Interviewer: The target is a DUF721 domain-containing protein from Ignavibacteria: MPEDIKSIGDIINNDPVFSNLRNVMQQSDVVIEFIKIFPDLLKIASAVKVEKKTLFLRVENSAWRSEIKFKEKIIIDKVNEYFKDDRIKAVRFVK

The starting minibinder is: SEALRLKIDAAIDVAEEYLRRAGGRAAEELRELLRQLRDLKRRVETMPPEDVLAAFDELKALIRKIAEVAARQ

Modelled complex:
Amino acid sequence: MPEDIKSIGDIINNDPVFSNLRNVMQQSDVVIEFIKIFPDLLKIASAVKVEKKTLFLRVENSAWRSEIKFKEKIIIDKVNEYFKDDRIKAVRFVK
Amino acid sequence: SEALRLKIDAAIDVAEEYLRRAGGRAAEELRELLRQLRDLKRRVETMPPEDVLAAFDELKALIRKIAEVAARQ
Repeated sequence: MPEDIKSIGDIINNDPVFSNLRNVMQQSDVVIEFIKIFPDLLKIASAVKVEKKTLFLRVENSAWRSEIKFKEKIIIDKVNEYFKDDRIKAVRFVK
Repeated sequence: SEALRLKIDAAIDVAEEYLRRAGGRAAEELRELLRQLRDLKRRVETMPPEDVLAAFDELKALIRKIAEVAARQ
């Protein structure tokens, strides 16, 4: 089969046309990875953005917002351990 | 999110480059994939944050389909 001469993986990894896409896809992202780091927060909190090393979360329940704020240092430490760099230094909330 | 939008834009650039080289069925497939990528980009701008992981999975599937078209050329 002509399709079997080149693998899809070979094209994604090696074709120069994919060069920028490869670089961008390898960039890790706190917003995309948030629920992998904190699976227990599914449906409780949503990562919205990171700006100036501040993670912004949407948390609709005020009791959960208070608990997350209380555990801010633990959250910061766990995110930074996951990415193995100083990715964030604060957690704030958006409405 | 900005990160996901940047990834989608990069995928659009890849599909557009292959489209410039393509004819026939490959070009038709790439135009359809571009429509889907642009639709995803619009949805990402307004989607709830809890849907971001599913949108990222959708993007990865579209990238694979672009590579499938390229492999047949």

Designer: All structures and outcomes here are computed by prediction, and none is a measurement of binding.

Interviewer: What happens with A11Y, E50Q and A71V together?

Designer: The variant is predicted to bind much more weakly than the starting design, which remains the baseline. In the binder's first helix, Ala11 originally rests against target Leu21, while Glu50 and Ala71 in its third helix only graze target Ser46 and Ile11. The variant has no reliable pose. Tyrosine may be too bulky at 11, but no single substitution can be blamed.

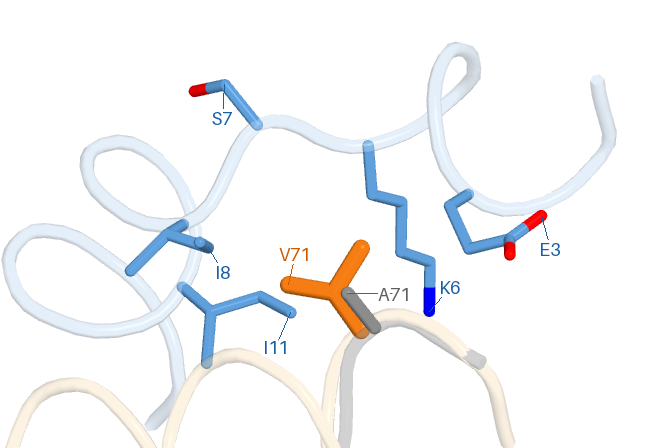
A71V, overlaid on the earlier design's pose near target Ile8 and Ile11, with the old side chain gray, the new one orange and target residues blue. Dashes in these pictures mark polar contacts in a single prediction; the text goes by what most predictions agree on, which may be fewer bonds.

Interviewer: And L4F, L6V and E50D?

Designer: Predicted binding is about the same, so the baseline stays. Three glancing contacts become closer: Phe4 packs against target Ile32, Val6 against target Val24, and Asp50 hydrogen-bonds to target Ser46. Extra contacts need not add up to a gain.

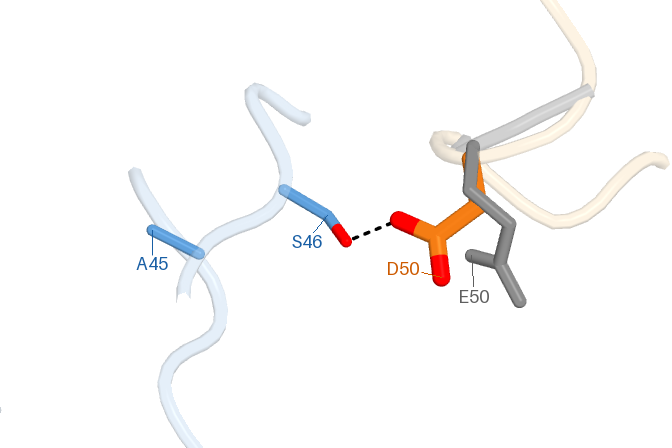
E50D with target Ala45 and Ser46.

Interviewer: What does K7R do?

Designer: It is predicted to bind more tightly and becomes the baseline. In the first helix, Lys7 hydrogen-bonds to the target backbone at Val24 and Gln27 and lies against Val24, Met25 and Ile32. Arg7 keeps the Met25 packing, hydrogen-bonds to that residue's backbone and to Ser28, and forms a salt bridge with Asp29. Its broad, charged tip probably suits this polar patch, though some packing shifts elsewhere too.

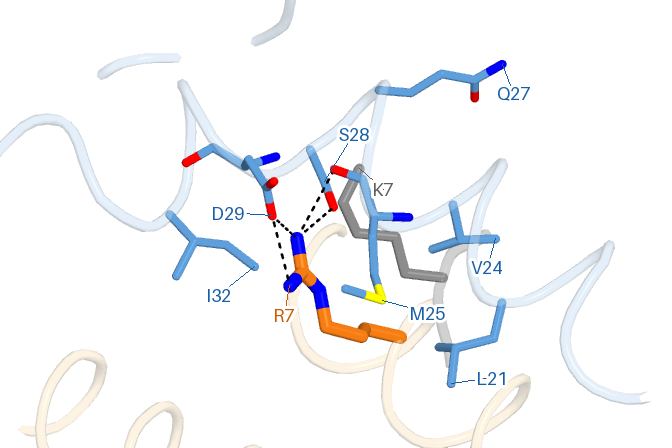
K7R with target Val24, Met25, Ser28 and Asp29.

Interviewer: How about F56H, in the third helix?

Designer: There is no real change in predicted binding, and Phe56 stays. Histidine lies against target Ile32 and Glu33 just as phenylalanine does, so a smaller, more polar ring seems able to do the same job.

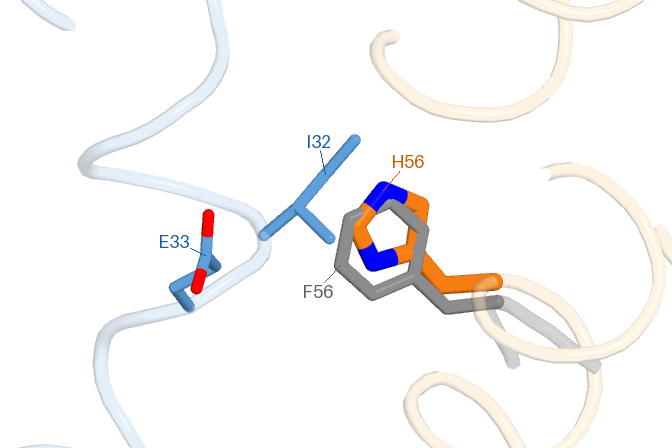
F56H with target Ile32 and Glu33.

Interviewer: What comes of A3W, A10L and R21W?

Designer: This variant is predicted to bind far more weakly and is dropped. In the baseline, Ala3 sits against target Ile32 and Ala10 against target Leu21 and Val24, while binder Arg21 brushes target Val17. Enlarging two interface alanines could push the helices apart, but without a dependable pose for the variant, that is a guess.

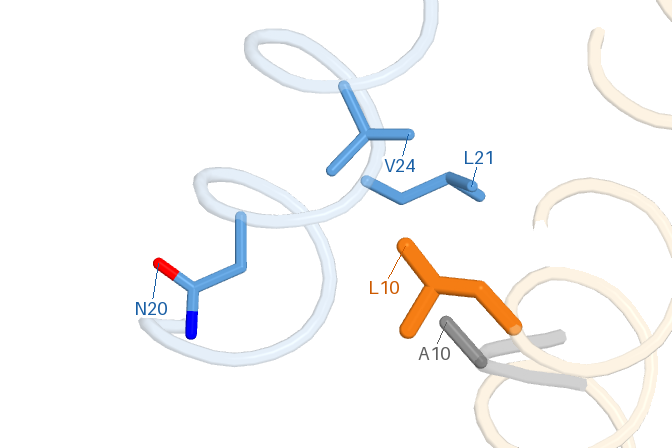
A10L with target Asn20, Leu21 and Val24.

Interviewer: And D57T, I63F and A71L?

Designer: Together they are predicted to bind more weakly, and none is kept. Position 57 has no lasting target contact either way. Phe63 adds target Met25 to the Leu21 contact of Ile63, and Leu71 packs against target Lys6 and Ile11, where alanine just skims Ile11. The added packing doesn't explain the loss.

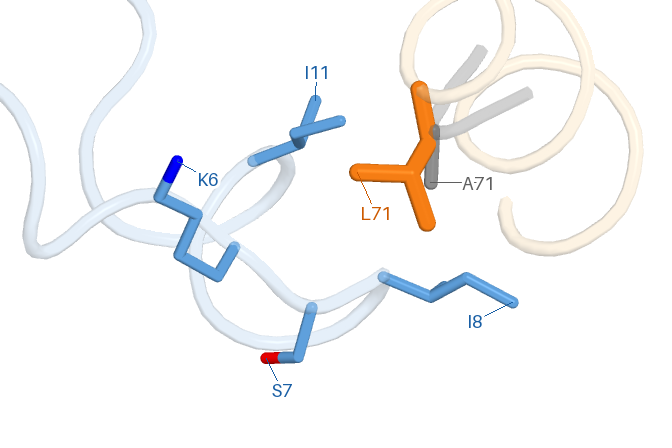
A71L with target Lys6, Ile8 and Ile11.

Interviewer: What about A10V alone?

Designer: It is predicted to bind about as tightly as the baseline, which keeps alanine. Valine holds on to target Leu21 and trades Val24 for Asn20, while other first-helix contacts come and go. There appears to be room for a slightly larger side chain, but no reward.

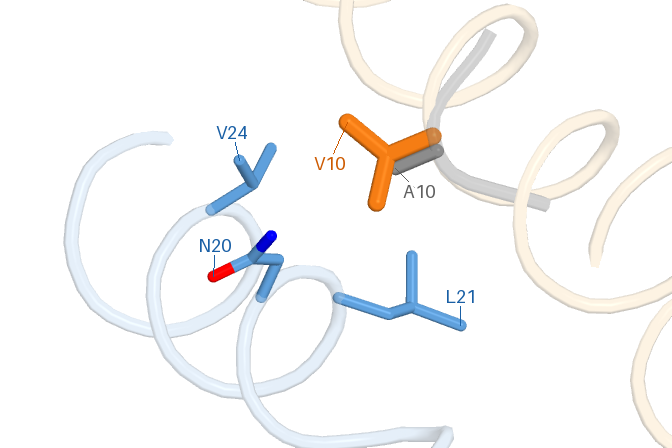
A10V with target Asn20, Leu21 and Val24.

Interviewer: How do L53E, F56R and I66L fare?

Designer: Predicted binding holds level, and the baseline is unchanged. Glu53 gives up leucine's packing against target Ile35 and Lys36, Arg56 retains target Ile32 but not Glu33, and position 66 still only grazes target Phe18. Either the lost contacts matter little here or the substitutions offset one another.

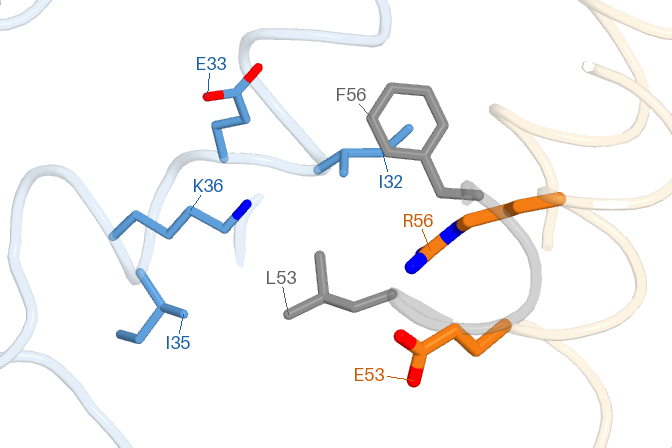
F56R and L53E with target Ile32, Glu33, Ile35 and Lys36.

Interviewer: E17K reverses a charge. What follows?

Designer: The prediction is essentially unchanged, so Glu17 stays. Both side chains lie against target Val17, presumably through their hydrocarbon stems, which would leave the charge with little to do.

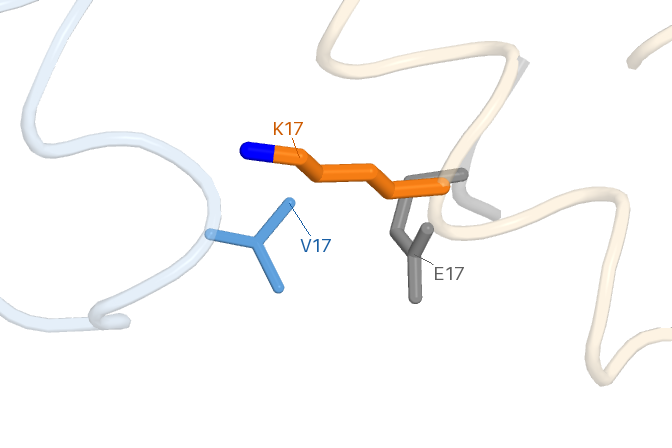
E17K with target Val17.

Interviewer: What happens with R7A, F56Y and I66V?

Designer: This design is predicted to bind much more tightly, and all three enter the baseline. Ala7 surrenders arginine's hydrogen bonds and salt bridge and only brushes the target. Where Phe56 meets target Ile32 and Glu33, Tyr56 packs against Met25, Ser28, Asp29 and Ile32 and hydrogen-bonds to both the side chain and backbone of Asp29. The backbone of binder Ala3 gains a hydrogen bond to target Ser28, while Val66, like isoleucine, hardly reaches target Phe18.

My inference is that shrinking position 7 frees a patch that tyrosine fills from the other helix, though this round cannot divide the credit.

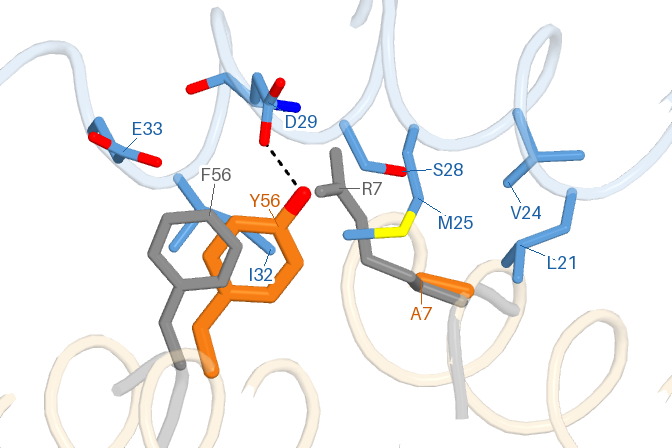
F56Y and R7A with target Met25, Ser28, Asp29 and Ile32.

Interviewer: And A3P, A10Q and K60E?

Designer: They are predicted to bind far more weakly, so the baseline stands. Pro3 loses alanine's backbone hydrogen bond to target Ser28 and its close packing against Ser28, Val31 and Ile32. Gln10 adds target Asn20 to its neighbours. In the third helix, Lys60 packs against target Met25 and forms salt bridges with Asp29 and Glu33, whereas Glu60 puts a negative charge beside Glu33. Tyr56 loses some contacts too. Both the proline and the charge repulsion are plausible causes.

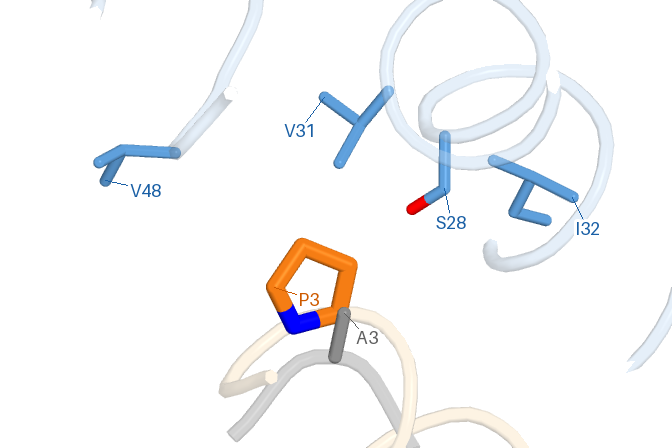
A3P with target Ser28, Val31 and Ile32.

Interviewer: What about L4M, E17L and K60N?

Designer: Weaker binding is predicted, and they are not kept. Met4 and Leu17 preserve the contacts with target Ile32 and Val17, respectively. Asn60 loses both salt bridges and scarcely reaches target Met25, and Tyr56 again loses its Ser28 packing and backbone hydrogen bond to Asp29. Losing lysine is the likeliest cause, although it never changes alone.

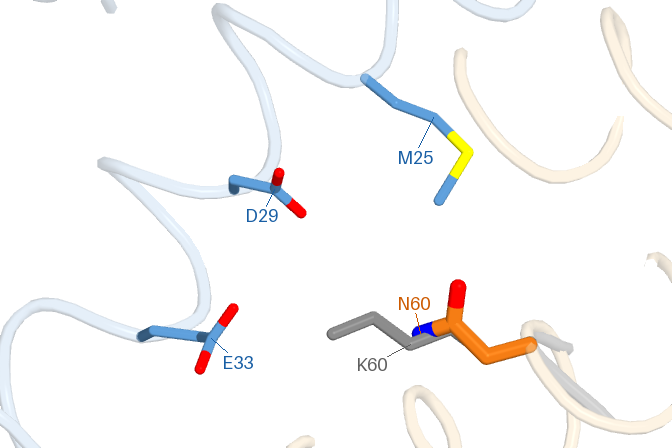
K60N with target Met25, Asp29 and Glu33.

Interviewer: What does Y18K do, in the first helix?

Designer: Predicted binding is comparable, and Tyr18 remains. Tyrosine hydrogen-bonds to Asp15 in a target loop and packs against Val17 and Phe18. Lysine forms a salt bridge with Asp15 and keeps Val17, while binder Ala67 picks up target Phe18. It looks like an even exchange.

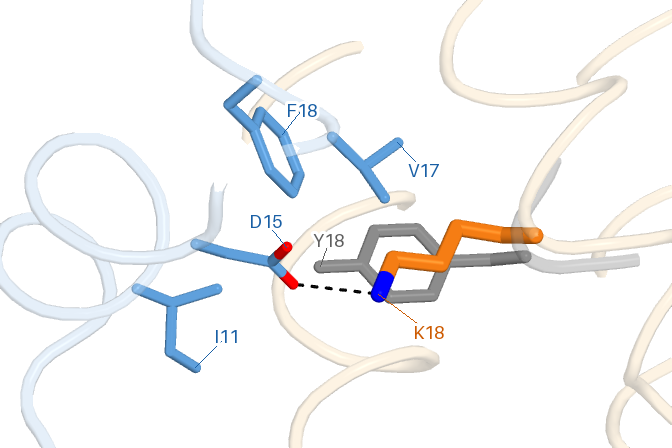
Y18K with target Asp15, Val17 and Phe18.

Interviewer: And L6R?

Designer: It makes no appreciable difference to predicted binding and is left out. Leu6 grazes target Val24, and arginine grazes Val24 and Gln27, as suits a position at the rim of the interface.

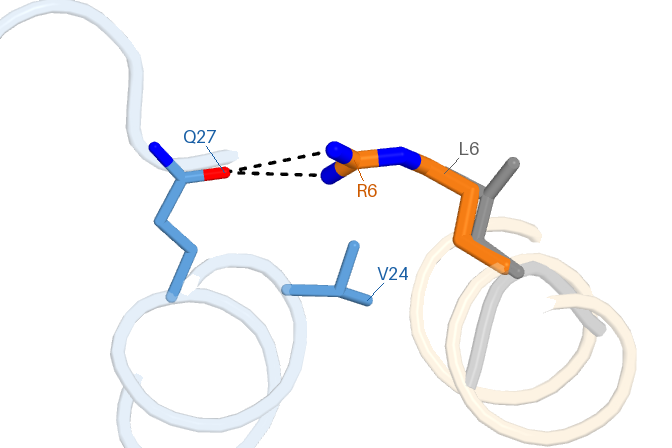
L6R with target Val24 and Gln27.

Interviewer: How does Y56R fare?

Designer: It is predicted to bind more weakly, so tyrosine stays. Arg56 forms salt bridges with target Asp29 and Glu33 and packs against Ile32 and Glu33, but gives up Met25 and Ser28. Binder Lys60 also loses its bridge to Glu33. Arginine, tolerated earlier in a variant replacing phenylalanine, apparently cannot match tyrosine's fit and may compete with Lys60.

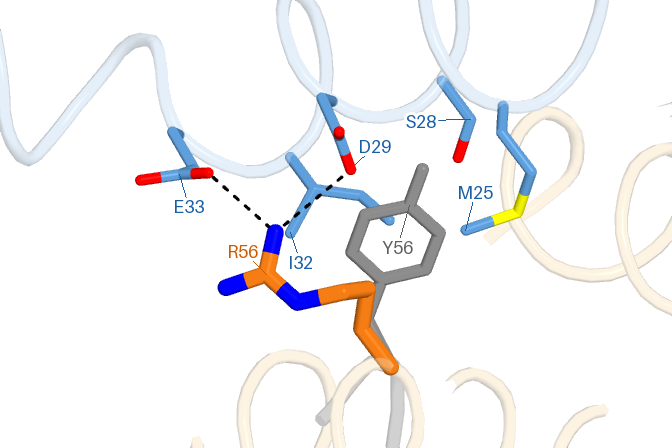
Y56R with target Met25, Ser28, Asp29, Ile32 and Glu33.

Interviewer: What about A70L, near the end of the third helix?

Designer: The variant is predicted to bind about equally well, and Ala70 is retained. Leucine keeps the contact with target Ile11 and also reaches Phe18, but that extra hydrophobic contact brings no evident benefit.

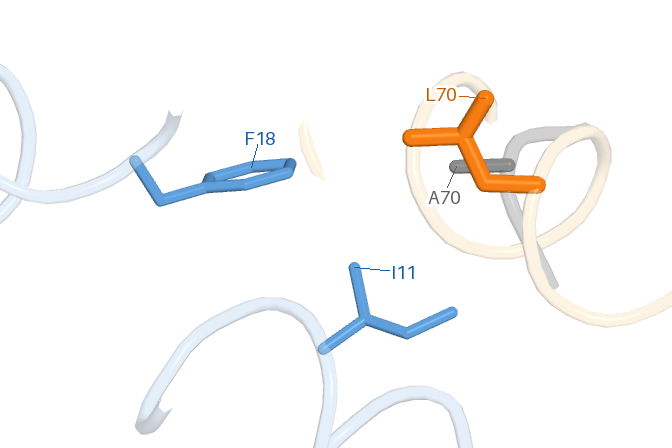
A70L with target Ile11 and Phe18.

Interviewer: And Y56G?

Designer: With glycine, the design is predicted to bind more weakly, so Tyr56 stays. The hydrogen bonds to target Asp29 and the ring's packing vanish, leaving a faint touch on Ile32. Binder Ala3 and Ile63 also lose target Ile32 and Met25, respectively. This supports a real contribution from tyrosine, though glycine may also loosen the helix.

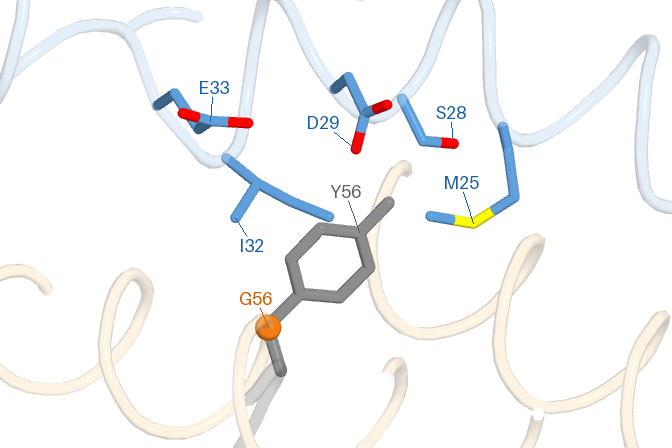
Y56G with target Met25, Ser28, Asp29 and Ile32.

Interviewer: What does L6V do by itself?

Designer: Predicted binding hardly moves, and Leu6 stays. Valine sits more closely against target Val24 than leucine does, again with no gain at this tolerant position.

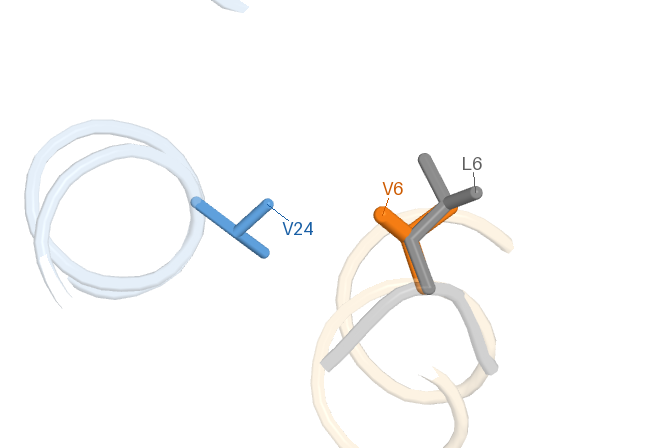
L6V with target Val24.

Interviewer: What happens with A7M?

Designer: It is predicted to bind much more weakly and is not adopted. Where alanine only brushes the target, methionine packs against Val24, Met25, Ser28, Asp29 and Ile32. However, binder Ala3 loses its hydrogen bond to target Ser28, and binder Val52 and Leu53 lose target Ile32 and Glu33, respectively. Methionine probably crowds the patch Tyr56 uses. That would explain why a long side chain, arginine, helps alongside Phe56, while a small one is preferred alongside Tyr56.

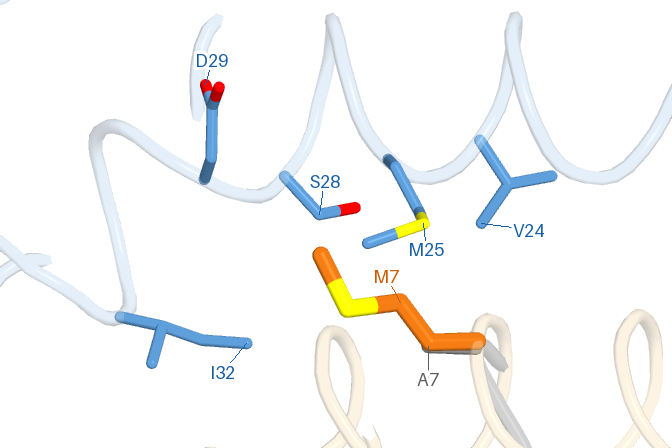
A7M with target Val24, Met25, Ser28, Asp29 and Ile32.

Interviewer: Which design is best overall?

Designer: The baseline from round ten, carrying K7A, F56Y and I66V relative to the start. It is predicted to bind much more tightly than the starting design, with a confidently modelled interface. Its sequence is: SEALRLAIDAAIDVAEEYLRRAGGRAAEELRELLRQLRDLKRRVETMPPEDVLAAYDELKALIRKVAEVAARQ

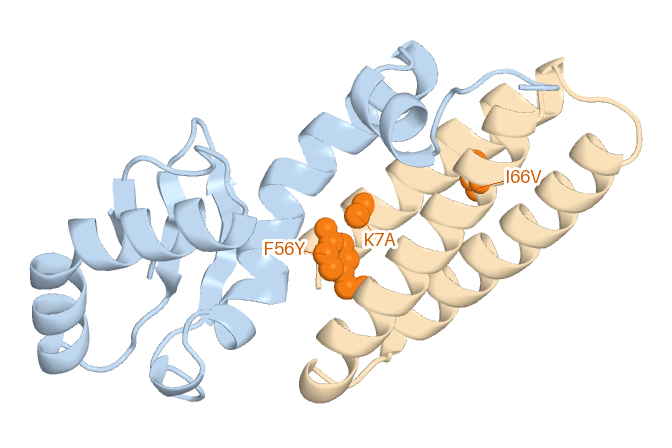
The whole final complex, with the target pale blue, the binder pale orange and side chains that differ from the start as orange spheres.

Interviewer: So what does this target want from a binder?

Designer: The predictions favor two helices laid along its hydrophobic face, with polar partners for its acidic patch. The best-supported choices are tyrosine at binder position 56, packing from target Met25 to Ile32 and hydrogen-bonding to Asp29, and a small residue at 7 that leaves it room. Less directly, they favor lysine at 60 for target Asp29 and Glu33, and alanine at 3, close against target Ser28.

Binder Ala10, Val14 and Ile63 provide nonpolar cover for target Leu21 and its neighbours, and Ala67 and Ala70 do so for target Ile8, Ile11 and Ile12. At binder position 18, either tyrosine or lysine can engage target Asp15, and positions 6 and 17 tolerate varied side chains.

Avoid bulk at 7 alongside Tyr56, and arginine or glycine in place of that tyrosine. Proline at 3, an acid at 60 and large residues at 3, 10 or 11 are suspect, though seen only in combinations. The predictions favor side chains that fit together over those that merely add contacts.